# Mutations in a minibinder against Shewanella TapY2

Target, a TapY2 family type IVa secretion system protein from Shewanella (possibly a single domain): MKLLPLFIVGLTFSITAYGDELPITYKCFIETQHGADIANFSWLENDLVKEQAAILTQDVSTMTGKRGVVRHIDECVKLDQKFKSKIANKIDQEITQ

Starting binder, 63 residues: SEKNRRIMKALADMFKLLGILIGRIIDLAENNPGDPAAIEEIKSLESQAKQVIELIEIEAAKL

The site comprised helical target residues N46, V49, K50, Q52, A53, A54, L56 and T57, plus a neighboring, mostly strand segment from V69 to I73. Initially, the binder's first helix faced it with A10, M14, L17 and L21, and its second with Q48, Q51, L55 and I58.

All structures and binding effects here are computed estimates, not measurements. Each variant was built from and compared with the current lead, the best design up to that point. Mutations always refer to the binder.

## Q48Y+Q51Y

Bearing Q48Y+Q51Y, the binder was predicted to bind much less strongly. Q48 had hydrogen-bonded to the backbone of target V70, and Q51 to target H72 and the I73 backbone. With tyrosines, no reliable placement emerged, perhaps because rigid rings could not reproduce those amide bonds.

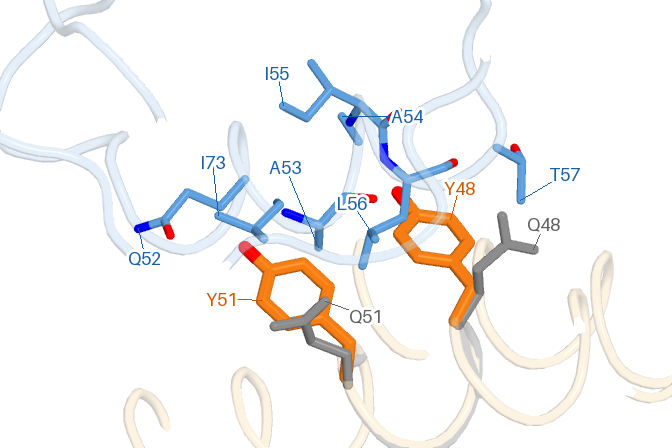
Q48Y+Q51Y overlaid on the earlier pose near target L56, T57 and I73, with old side chains gray, new ones orange and target residues blue. Dashes in these pictures mark polar contacts in a single prediction; the discussion ignores those that don't recur across predictions.

## Q51M+K62R

The Q51M+K62R variant was expected to show weaker binding than the current lead. Methionine kept glutamine's packing against target L56, H72 and I73 but lost its hydrogen bonds, the likely cost. New bonds from binder S44 and S47 to target R71 evidently did not compensate. Position 62 remained peripheral.

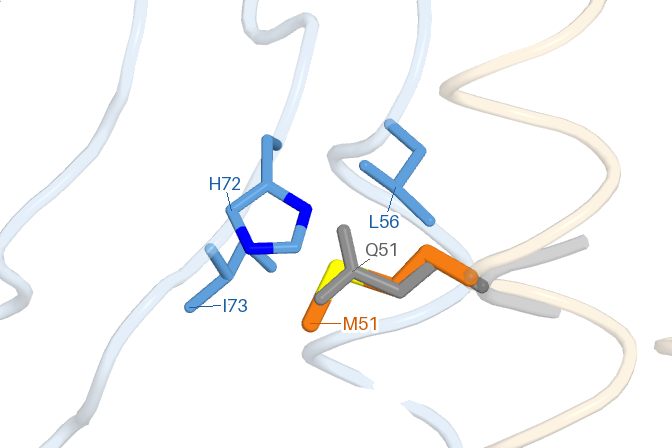
Q51M beside target L56, H72 and I73.

## Q48W+L55N

For Q48W+L55N, the prediction was far worse binding. The binder docked differently, with W48 against target I73 and the V70 hydrogen bond gone. L55 had covered target V49, Q52 and A53, whereas N55 reached only V49. Polar asparagine probably suited this largely nonpolar patch poorly.

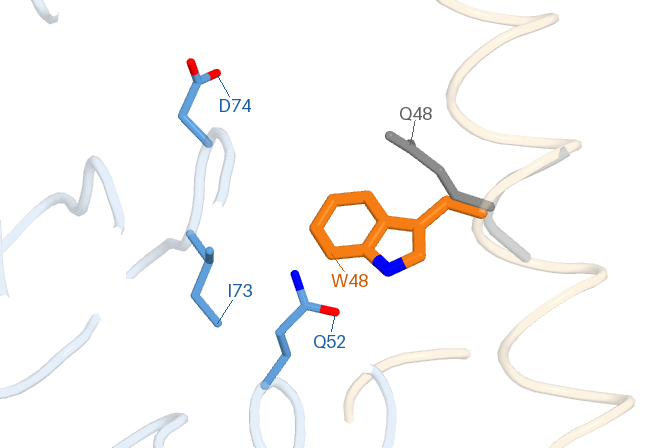
Q48W near target Q52, I73 and D74, with the old binder overlaid on the new pose.

## V52K

With V52K, predicted binding fell sharply. Valine had only grazed target L56, yet lysine left the docking uncertain. A long, charged side chain may not have fitted beside that hydrophobic surface.

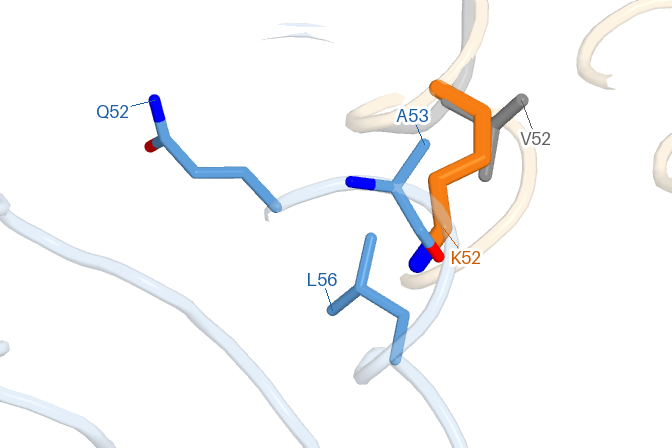
V52K overlaid on the earlier pose near target Q52, A53 and L56.

## S47A+I58L

The S47A+I58L variant was expected to bind more weakly than the current lead. S47 had brushed target R71, and I58 had rested on target V49. The binder shifted and neither replacement held a contact, suggesting that isoleucine's branching may have mattered.

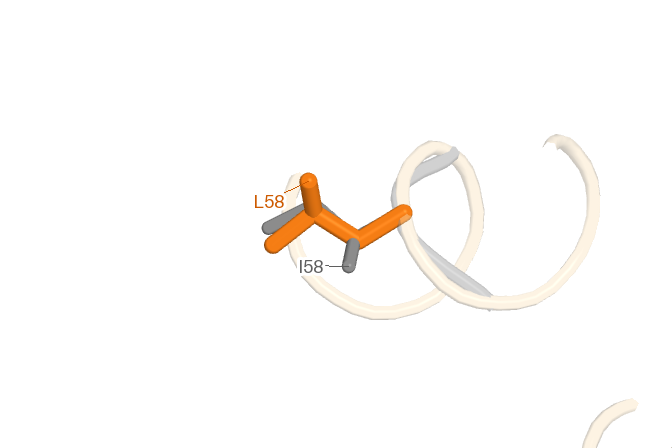
I58L, with the old binder overlaid on the new pose and no target residue close enough to draw.

## Q51L+E59T

The prediction for Q51L+E59T was much worse binding. Leucine, unable to form glutamine's hydrogen bonds, made no lasting target contact. The binder docked another way, with position 59 moving from the edge of target V49 to target P23.

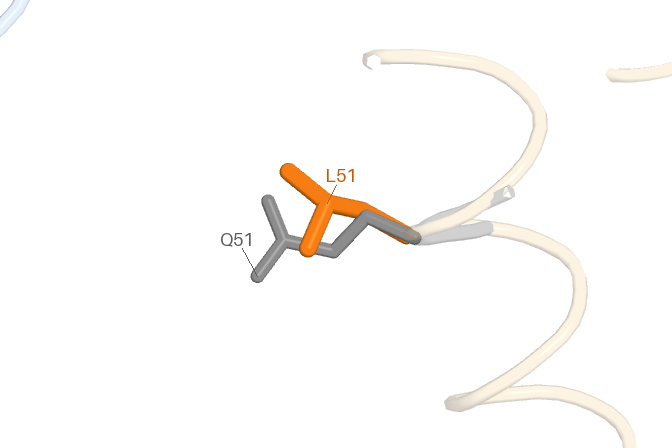
Q51L, with the old binder overlaid on the new pose and no target residue close enough to draw.

## L17F+I58F

Carrying L17F+I58F, the binder was predicted to bind far less strongly. L17 had lain against target A53, and I58 against target V49. The phenylalanines gave no dependable pose, so one or both rings may have been too bulky.

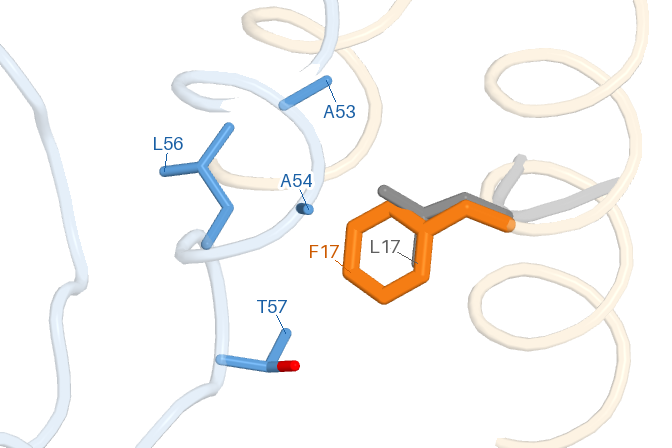
L17F overlaid on the earlier pose near target A53, A54, L56 and T57.

## L55M+E59L

The L55M+E59L variant was expected to show much weaker binding than the current lead. L55 had covered target V49, Q52 and A53, while E59 scarcely reached V49. No settled complex emerged, which the old contacts did not readily explain, since methionine usually resembles leucine.

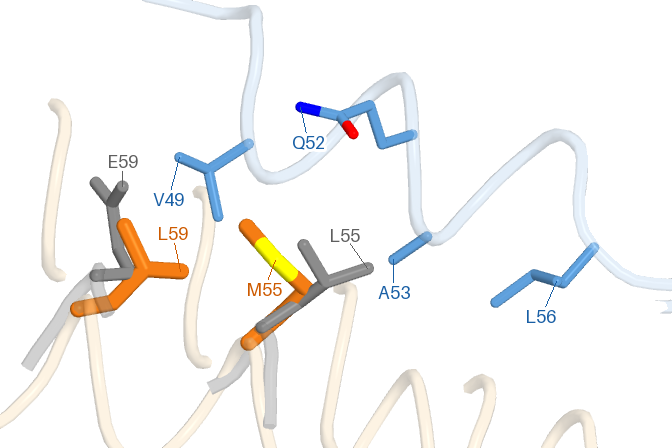
L55M+E59L overlaid on the earlier pose near target V49, Q52, A53 and L56.

## V52A+E59W

For V52A+E59W, predicted binding was far worse. Alanine lost valine's light touch on target L56, and W59 met target P23 in a different docking arrangement. As with the earlier threonine, that new contact accompanied departure from the original pose.

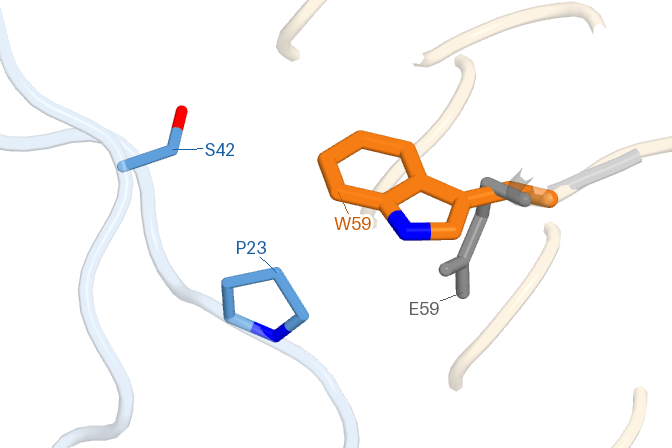
E59W near target P23 and S42, with the old binder overlaid on the new pose.

## D13E

Bearing D13E, the binder was predicted to bind more strongly. Aspartate had made no consistent target contact, whereas glutamate formed a salt bridge with target K50. Its extra methylene probably brought the same charge within reach. Binder L17 also gained packing against target A54. This variant became the current lead.

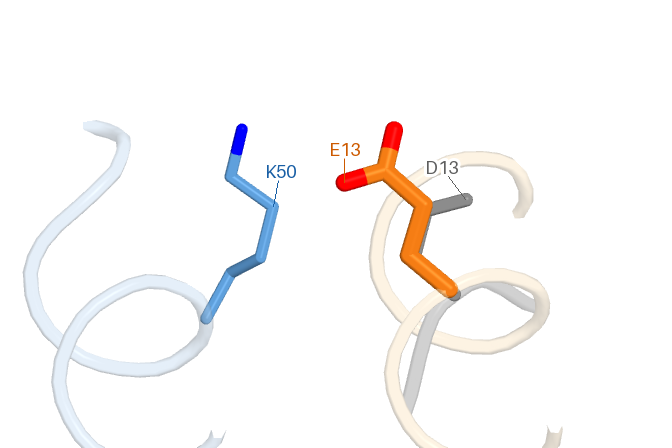
D13E beside target K50.

## Q48R+L55F

The Q48R+L55F variant was expected to show stronger binding than the current lead. Phenylalanine retained leucine's contacts with target V49, Q52 and A53 and extended to L56 and I73, plausibly filling the space between helix and strand.

Like Q48 in the current lead, R48 hydrogen-bonded to the target L56 backbone and lay against R71. It gave up the V70 bond but added packing on L56. Binder R24 also gained a hydrogen bond to the target T57 backbone. Neither mutation was tested alone, and both were carried forward with D13E.

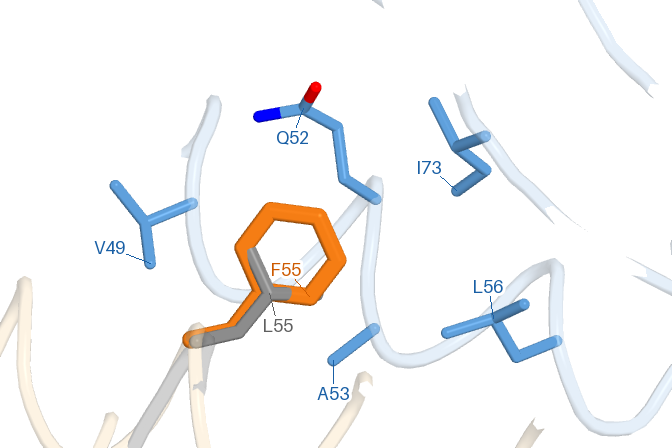
L55F among target V49, Q52, A53, L56 and I73.

## L21T+F55Y

The prediction for L21T+F55Y was much worse binding, with no trustworthy pose. Threonine shortened the side chain that had met target T57, while tyrosine added a hydroxyl to the ring nestled by target L56 and I73. Lost packing or a buried polar group could have been responsible.

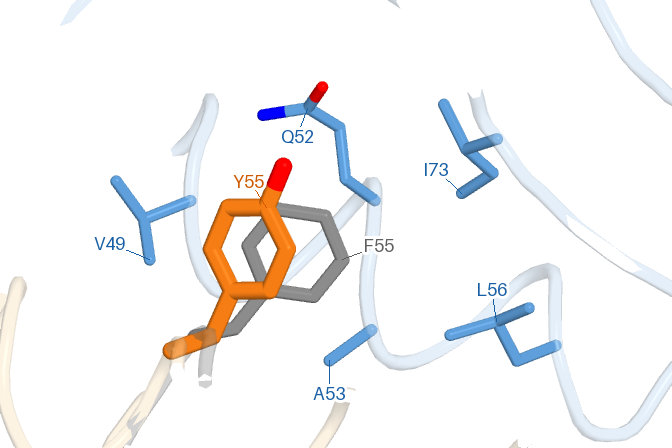
F55Y overlaid on the earlier pose among target V49, Q52, A53, L56 and I73.

## E13I+R48A

With E13I+R48A, predicted binding dropped steeply and placement became uncertain. Isoleucine could not form the salt bridge to target K50, and alanine lacked arginine's reach toward target L56 and R71. The pair probably loosened both helices' hold.

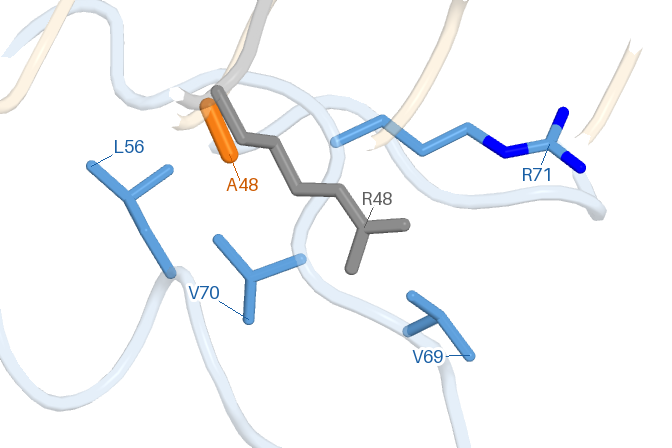
R48A overlaid on the earlier pose near target L56, V69, V70 and R71.

## E13S+L21Y

The E13S+L21Y variant was expected to bind far more weakly than the current lead, and its docking was unresolved. Serine removed the charge facing target K50, and tyrosine may have crowded target T57. The starting binder had docked without the salt bridge, which cast some suspicion on the tyrosine.

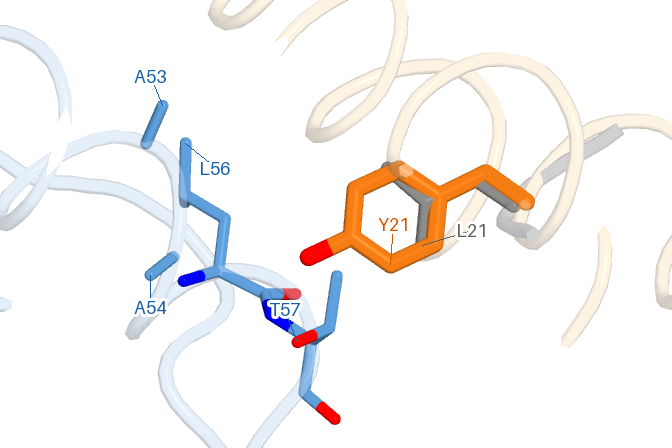
L21Y overlaid on the earlier pose near target A53, A54, L56 and T57.

## E13P+F55L

For E13P+F55L, the prediction was worse binding. Proline still touched target K50 but formed no salt bridge. Leucine retained target V49, Q52 and A53 but lost L56 and I73, and binder R24's bond to target T57 disappeared. This largely undid the earlier contact gains, supporting their value without separating them.

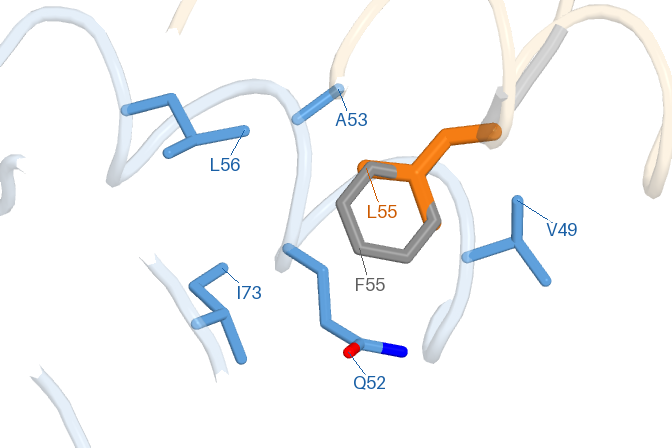
F55L among target V49, Q52, A53, L56 and I73.

## Q51P

Bearing Q51P, the binder was predicted to bind much less strongly, with no convincing pose. Proline removed the amide that bonded to target H72 and I73 and may also have distorted the second helix.

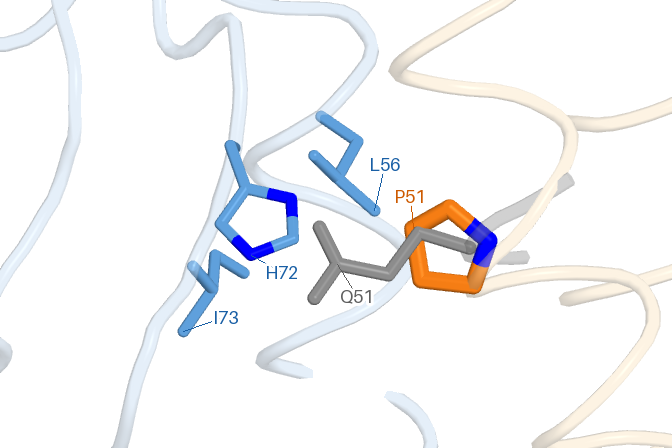
Q51P overlaid on the earlier pose near target L56, H72 and I73.

## M14Q

The M14Q variant was expected to show far weaker binding than the current lead. Methionine had packed against target V49, K50 and A53, whereas glutamine gave no reliable complex. The two are similar in length, so the position apparently needed a nonpolar side chain.

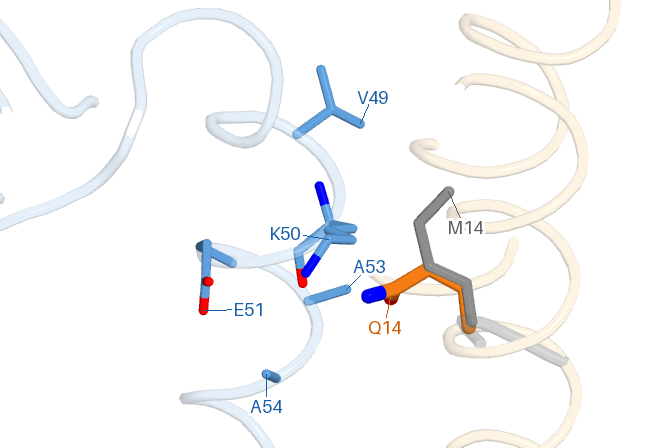
M14Q overlaid on the earlier pose near target V49, K50 and A53.

## Final design: D13E+Q48R+L55F

The best design had a confidently modelled interface and was predicted to bind far better than the starting binder.

Final sequence: SEKNRRIMKALAEMFKLLGILIGRIIDLAENNPGDPAAIEEIKSLESRAKQVIEFIEIEAAKL

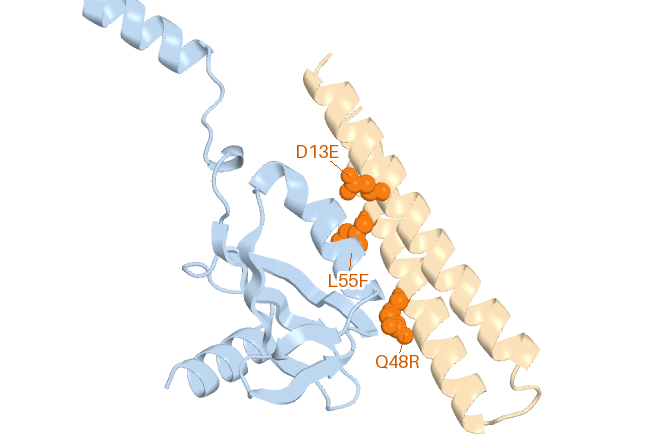
The final complex, with the target pale blue, the binder pale orange and the mutated side chains as orange spheres.

## What the target wants

The predictions favored nonpolar coverage of the target helix from V49 to T57, supplied by binder M14, L17, L21, V52, F55 and I58. Around that patch, they favored glutamate at binder position 13 to reach target K50, and glutamine at 51 to hydrogen-bond with target H72 and I73. Arginine at 48, bonding to the target L56 backbone, was favored together with phenylalanine at 55.

Single mutations argued against glutamine at 14, lysine at 52 and proline at 51. Paired mutations suggested, less directly, avoiding nonpolar replacements at 51, polar groups at 55, and aromatic rings at 17, 21, 48 and 58.